Scientist: The target is a TIGR03067 domain-containing protein from Spirochaetia, possibly a single domain of it: MGGGPQSDQETPLVPVPESLEERYLGHWSQGEDSECSISLIIERNDAGELTFRLSGARTAVSGHANATEQWIYLDEVASANFDASAGVLVFRNQGGPDNEPAISECDEKVIVLVPGKR

The starting binder is a nanobody, numbered sequentially rather than by an antibody scheme: QVQLVESGGGPVEAGGSLRLSCAASGRTYNIILMAWFRQAPGKEREFLSVLYWSDGSTSIADSVKGRFTMSRDPAKITVYLQMNGLKPEDTAVYYCAAEPDTEKGKRVIFDELDDWGQGTQVTVSS

A model of the two together, with the target as the first chain:
Amino acid sequence: MGGGPQSDQETPLVPVPESLEERYLGHWSQGEDSECSISLIIERNDAGELTFRLSGARTAVSGHANATEQWIYLDEVASANFDASAGVLVFRNQGGPDNEPAISECDEKVIVLVPGKR
Amino acid sequence: QVQLVESGGGPVEAGGSLRLSCAASGRTYNIILMAWFRQAPGKEREFLSVLYWSDGSTSIADSVKGRFTMSRDPAKITVYLQMNGLKPEDTAVYYCAAEPDTEKGKRVIFDELDDWGQGTQVTVSS
Repeated sequence: MGGGPQSDQETPLVPVPESLEERYLGHWSQGEDSECSISLIIERNDAGELTFRLSGARTAVSGHANATEQWIYLDEVASANFDASAGVLVFRNQGGPDNEPAISECDEKVIVLVPGKR
Repeated sequence: QVQLVESGGGPVEAGGSLRLSCAASGRTYNIILMAWFRQAPGKEREFLSVLYWSDGSTSIADSVKGRFTMSRDPAKITVYLQMNGLKPEDTAVYYCAAEPDTEKGKRVIFDELDDWGQGTQVTVSS
């Protein structure tokens, strides 16, 4: 694989390069404008796969995540858009097949999640 | 299936402390979380606390935050509920529950967990 600092990575079919996945890694929690308790942890498992744990006050879901430059998909249950200018995830609480909220006790459809790892 | 056995309940005076235990056995290798609930006579079952098995992190219901804490011993596949500053209102049967990881992407609703213990009675006298 050749190229200068600005070159394409070789594009497989084609997982997001690890640098793009890095923007999603860590702990995310609801910001001050939300009344819901939401925690999203995005990590790699021992096999190197991107995984998530999404938690509310009375609901949890975990599974595999798939990242693109602007979106992360949490299996088929939720998604979030990465806002690079603000450094936040815009989480969508209505991603399930039956339009069920991923966090059922939260009636907010869109929640801004901020970095909260400590 | 996971079998859960609670212990550590009993009578206690107001202001006292108790530590409840819940030991899991059976097909425990995929437990993703364990939780504590209680049910007083004539009342609905109340969620108290959850522990996520992957990292041991916990969440505590607001009604008991500051008085109750949850912890685990991973070697024994056991969780604990430390209850301090007990009040007569804490009198209830306390239940342990667990959710095995049976399907990725499945929502787990804490009030509907798969496996439940038989409960242990806590009675707080004034």

Where do they meet?

Colleague: The binder's CDR3 pairs backbone to backbone with target Arg58, Ala60 and Ser62, along a loop and the strand that follows. CDR2 meets target Arg53 and Ser55. All structures and binding outcomes here are computed, not measured.

Scientist: Is Ile32Tyr, in CDR1, predicted to bind more strongly than the start?

Colleague: Yes, stronger binding is predicted. The isoleucine has no consistent partner, whereas the tyrosine lies against target Ser62 and hydrogen-bonds to it. The longer side chain apparently bridges a gap. This mutant becomes the incumbent.

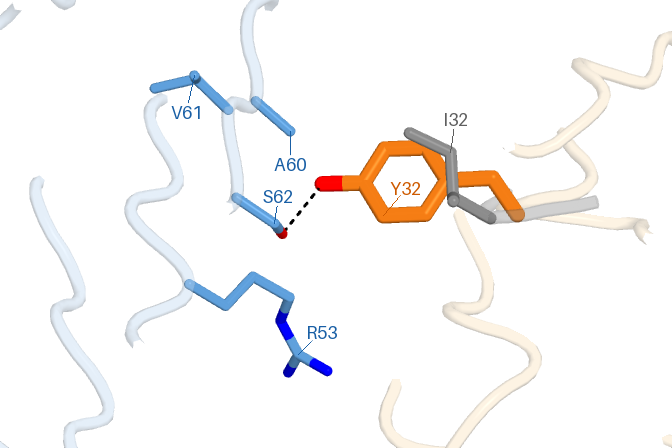
Ile32Tyr near target Arg53, Ala60, Val61 and Ser62, with the old side chain gray, the new one orange and target residues blue. Only one of the repeated predictions is pictured each time, with dashes for its possible hydrogen bonds; only those that persist from model to model count as bonds in the text.

Scientist: Does Tyr32Lys with Arg107Phe improve binding?

Colleague: No, predicted binding is much worse. Lys32 only grazes target Ser62. In CDR3, Phe107 reaches target Val61, Val77 and Ala102, but gives up arginine's salt bridge to Glu100 and hydrogen bond to the Pro101 backbone. Either change could be responsible.

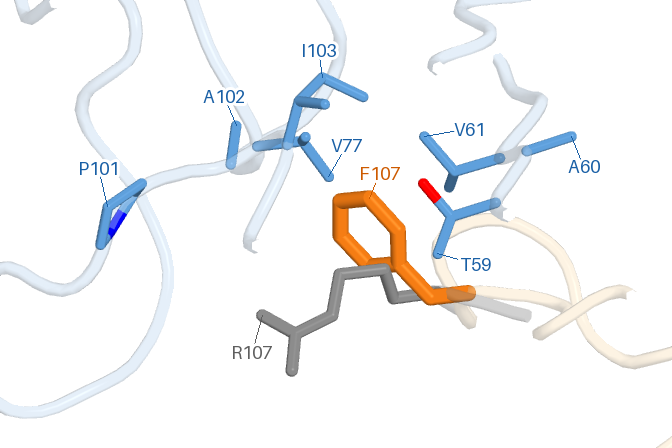
Arg107Phe beside target Val61, Val77, Pro101 and Ala102.

Scientist: Does the Val108Leu and Phe110Tyr mutant bind more tightly than the incumbent?

Colleague: No, it is expected to bind far more weakly, and cannot be placed reliably. In the incumbent, Val108 and Phe110 pair with the backbone of target Ala60 and Arg58, and Phe110 lies along Ala57 through Ala60. Extra bulk might disturb that pairing, but no dependable contacts show it.

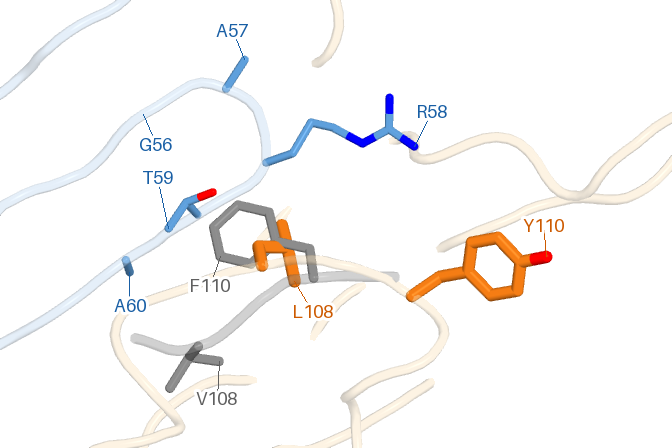
Phe110Tyr and Val108Leu, laid onto the earlier design's pose, beside target Gly56 through Ala60.

Scientist: Do Asp55Glu and Phe110Trp make it a weaker binder?

Colleague: Yes, far weaker in the prediction, with no trustworthy arrangement. Glutamate keeps the charge that Asp55 uses to pair with target Arg53, and tryptophan keeps Phe110's aromatic character. Both are larger, so fit may be the problem.

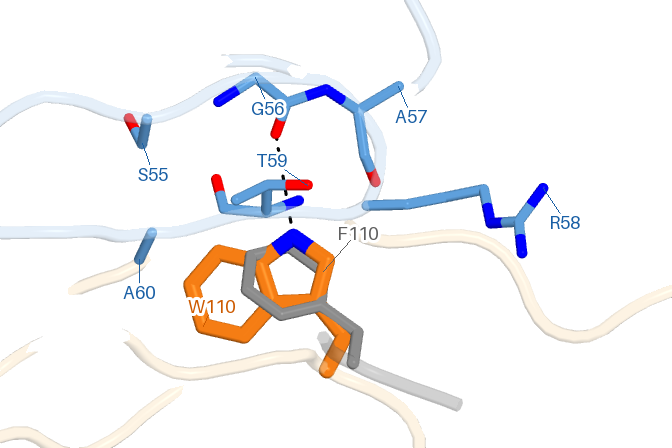
Phe110Trp beside target Ser55 through Ala60.

Scientist: Do Lys106Arg and Phe110Leu bring about stronger binding?

Colleague: No, modelled binding weakens sharply. Lys106 only skims the target, while Arg106 gains a backbone hydrogen bond with Ser62. Leu110 keeps its backbone bond to target Arg58 but no longer covers Ala57. Binder Tyr52 also loses target Ser55 and Ala60, so the disturbance extends to CDR2.

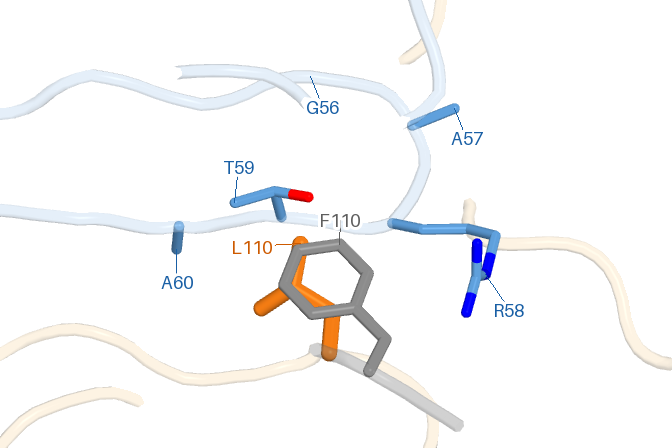
Phe110Leu beside target Gly56 through Ala60.

Scientist: Is Tyr52Phe with Val108Ser an improvement?

Colleague: No, predicted binding is far worse, and the complex is too uncertain to read. Phenylalanine lacks the hydroxyl that Tyr52 offers target Ser55. Serine favors a strand less than valine does, which might loosen the pairing with target Ala60. This mutant cannot separate those effects.

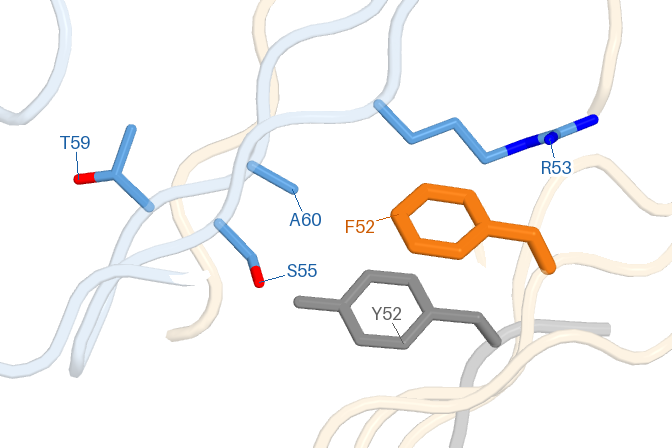
Tyr52Phe near target Arg53, Ser55, Thr59 and Ala60.

Scientist: Does Ser54Tyr with Gly105Asp give a tighter complex?

Colleague: No, a much weaker one is expected. Tyr54 rests against target Arg53 and hydrogen-bonds to it, improving on serine's faint contact. Asp105 bonds to target His64 but brings negative charge near Asp75, and glycine's backbone bond with Ser62 passes to binder Lys106. Binder Tyr32 loses target Ser62, and Tyr52 loses its packing against Arg53. The new contacts seem to displace useful ones.

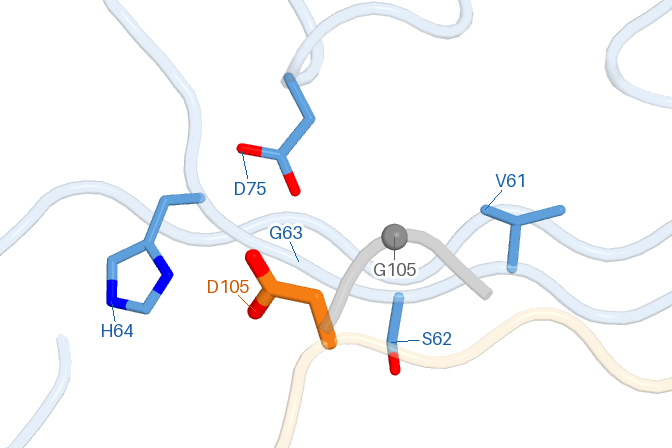
Gly105Asp near target Ser62, Gly63, His64 and Asp75.

Scientist: Does Tyr52Phe alone weaken binding?

Colleague: Yes, greatly, according to the prediction. The ring still sits against target Arg53 and Ala60, but the hydrogen bond to Ser55 is gone. Some bonds form elsewhere, while binder Ser57 loses target Arg53 and binder Asp111 loses its salt bridge to Arg58. With only a hydroxyl removed, I infer that this group helps position the whole interface.

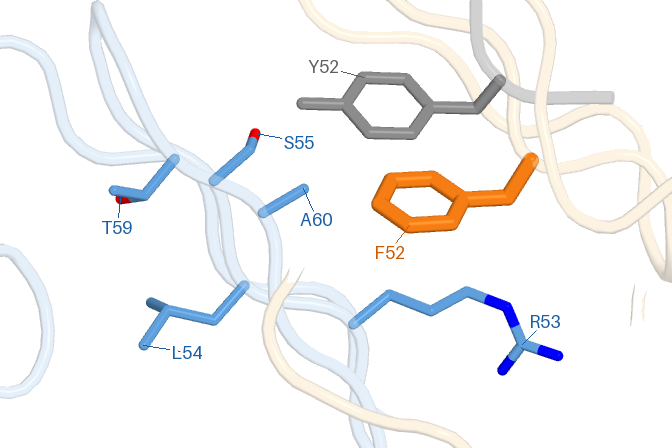
Tyr52Phe beside target Arg53, Ser55, Thr59 and Ala60.

Scientist: Do Lys104Gln and Arg107Ile strengthen binding?

Colleague: Yes, stronger binding is predicted. Gln104 keeps lysine's contact with target Gly63 and His64, and adds hydrogen bonds to the histidine's side chain and backbone. Ile107 gives up the polar links to target Glu100 and Pro101, keeps Ala102 and gains Val61, nonpolar neighbors that suit it. Neither change gets sole credit, and both enter the incumbent.

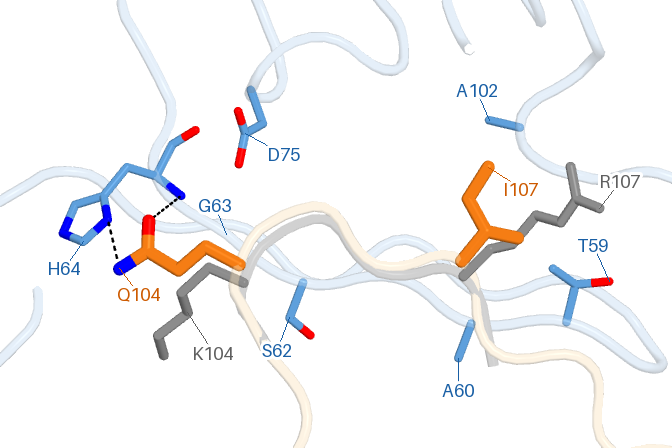
Arg107Ile and Lys104Gln near target Ala60, Gly63, His64, Asp75 and Ala102.

Scientist: Does Tyr32Leu with Tyr52Gln improve on that?

Colleague: No, computed binding is far worse. Leu32 hardly reaches target Ser62, and Gln52 merely brushes Arg53, Ser55 and Ala60. Both tyrosines' packing and hydrogen bonds disappear. Glutamine can form hydrogen bonds, but apparently cannot replace a hydroxyl held in place by a rigid ring.

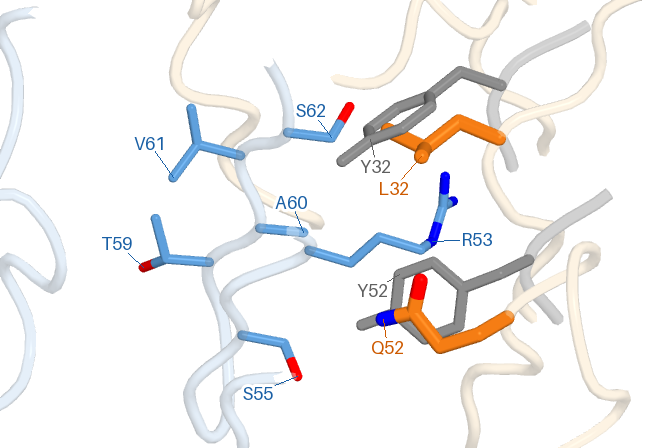
Tyr52Gln and Tyr32Leu near target Arg53, Ser55, Ala60 and Ser62.

Scientist: Does the Tyr52Gly and Phe110Ser mutant hold the target more tightly?

Colleague: No, predicted binding is far weaker, and no credible complex emerges. These changes strip away the rings that cover target Arg53 and Ala57 through Ala60, probably leaving too little surface to seat the binder.

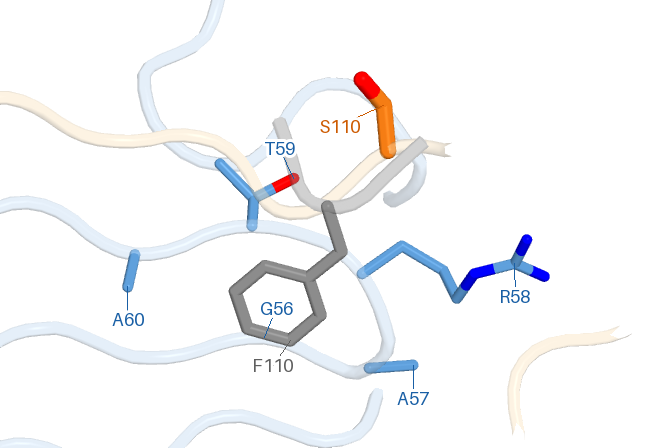
Phe110Ser, laid onto the earlier design's pose, beside target Gly56 through Ala60.

Scientist: Do Ser57Glu and Gln104Glu make it a weaker binder?

Colleague: No, a stronger one is predicted. Glu57 trades serine's hydrogen bond with target Arg53 for a salt bridge with Lys117. Glu104 retains glutamine's contacts with target Gly63 and His64, although its charge lies near Asp75. The salt bridge is a plausible source of the gain, but the changes come together. Both carry forward into the incumbent.

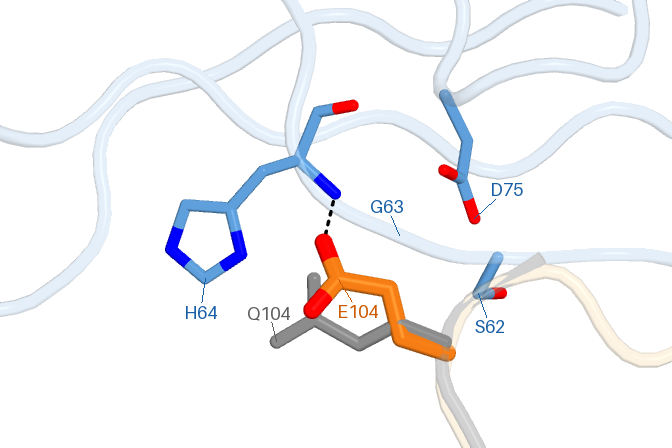
Gln104Glu near target Ser62, Gly63, His64 and Asp75.

Scientist: Do Glu104Arg and Phe110Gln bring stronger binding?

Colleague: No, expected binding falls steeply, and the binder's placement is unreliable. Arginine might complement target Asp75, but its side chain cannot accept hydrogen bonds from His64 as glutamate can. Glutamine also removes the ring lying along target Ala57 through Ala60. Either loss could matter.

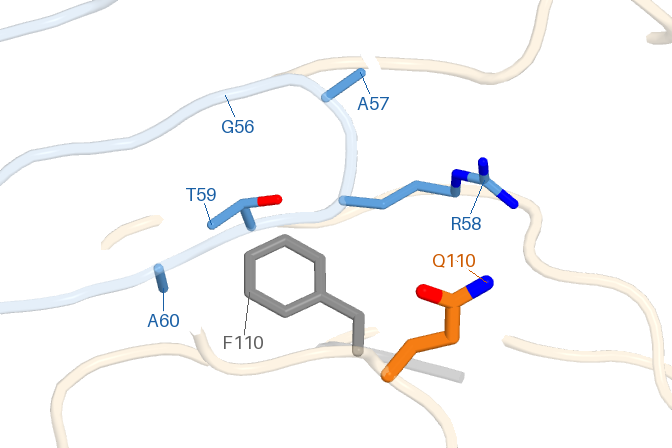
Phe110Gln beside target Gly56 through Ala60.

Scientist: Does Asp55Asn with Ile107Met improve binding?

Colleague: No, predicted binding is worse. Neutral Asn55 forfeits the salt bridge to target Arg53 and only grazes that area. Met107 keeps target Val61 but shifts from Ala102 toward Thr59 and Ala60. Binder Phe110 also loses target Ala57. The missing charge is a reasonable suspect, though the altered packing may contribute.

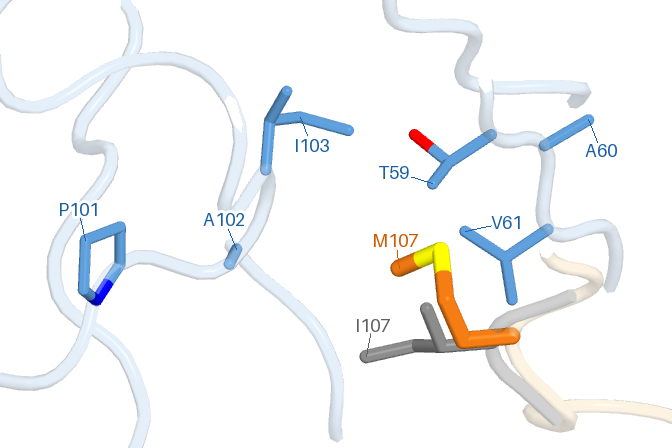
Ile107Met near target Thr59, Ala60, Val61 and Ala102.

Scientist: Does Lys106Arg alone bind more tightly?

Colleague: No, modelled binding is essentially unchanged, so Lys106 stays. Both side chains make only glancing contact with target Ala60 and Val61. That points to Phe110Leu as the problem in their earlier pairing, although the incumbent has changed since then.

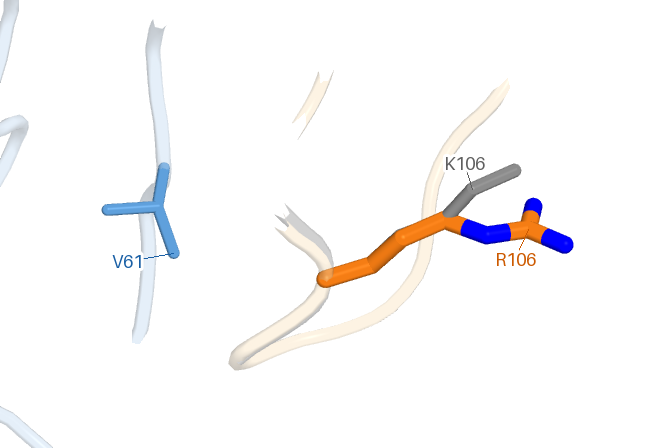
Lys106Arg near target Val61.

Scientist: Does Tyr32Phe weaken binding?

Colleague: No, predicted binding is about the same, and the incumbent keeps tyrosine. Phe32 loses the hydrogen bond to target Ser62, but still lies against Ala60 and Ser62 and adds Arg53 and Val61. The ring therefore seems to be what counts here, whereas position 52 also depends on its hydroxyl.

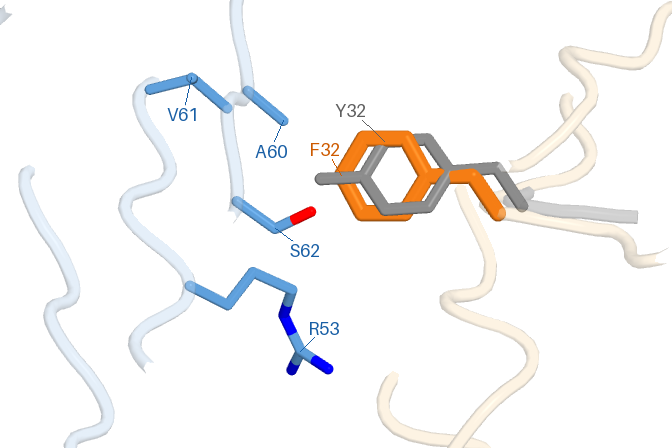
Tyr32Phe beside target Arg53, Ala60, Val61 and Ser62.

Scientist: Do Ile107Gln and Phe110Lys bring about stronger binding?

Colleague: No, predicted binding is far weaker, with no dependable structure. Both replace nonpolar contacts with flexible, polar side chains, one at target Val61 and Ala102, the other along Ala57 through Ala60. Lysine might also be repelled by target Arg58, though that is conjecture.

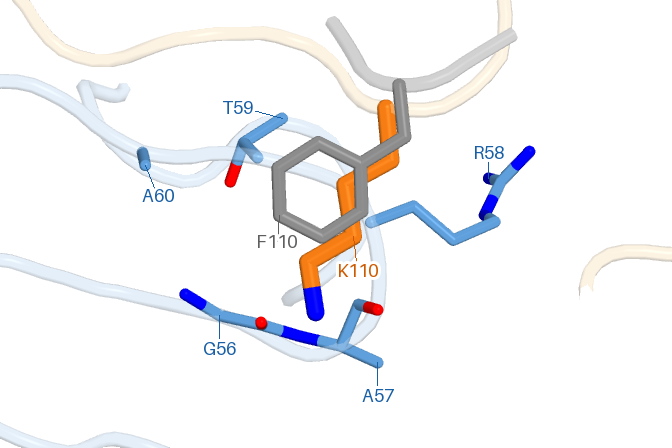
Phe110Lys, laid onto the earlier design's pose, beside target Gly56 through Ala60.

Scientist: Which design comes out best overall?

Colleague: The one carrying Ile32Tyr, Ser57Glu, Lys104Glu and Arg107Ile relative to the start. It is predicted to bind far better, with a confidently modelled interface. Its sequence is: QVQLVESGGGPVEAGGSLRLSCAASGRTYNIYLMAWFRQAPGKEREFLSVLYWSDGETSIADSVKGRFTMSRDPAKITVYLQMNGLKPEDTAVYYCAAEPDTEEGKIVIFDELDDWGQGTQVTVSS

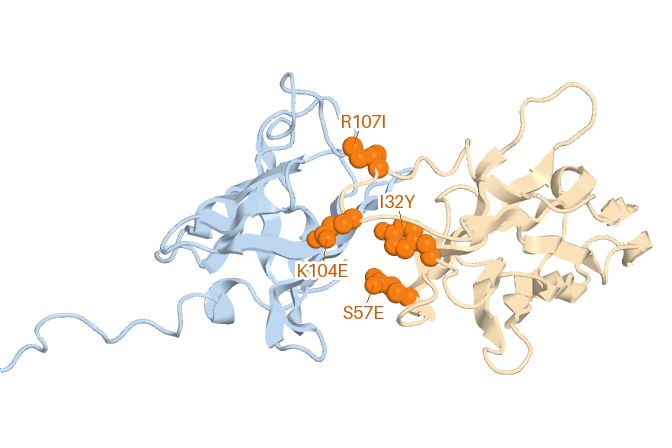
The whole final complex, with the target pale blue, the binder pale orange and side chains that differ from the start as orange spheres.

Scientist: So what does this target want from a binder?

Colleague: The predictions favor a CDR3 whose Gly105, Val108 and Phe110 pair with the backbone of target Ser62, Ala60 and Arg58. Around that, they favor tyrosine at binder position 52, with its hydroxyl reaching target Ser55, and tyrosine or phenylalanine at 32, over Ser62. Every mutant replacing Phe110 fares far worse, though each carries another change too.

The favored design also sets binder Asp55, Glu57 and Asp111 against target Arg53, Lys117 and Arg58, respectively. Glutamate or glutamine at 104 suits target His64, and isoleucine at 107 suits Val61 and Ala102, although the evidence for these comes from paired changes. Position 106 takes lysine or arginine.

The predictions argue most directly against removing Tyr52's hydroxyl. More tentatively, they argue against losing the rings at 32 and 110, neutralizing Asp55, or replacing Gly105 or Val108 along the paired strand.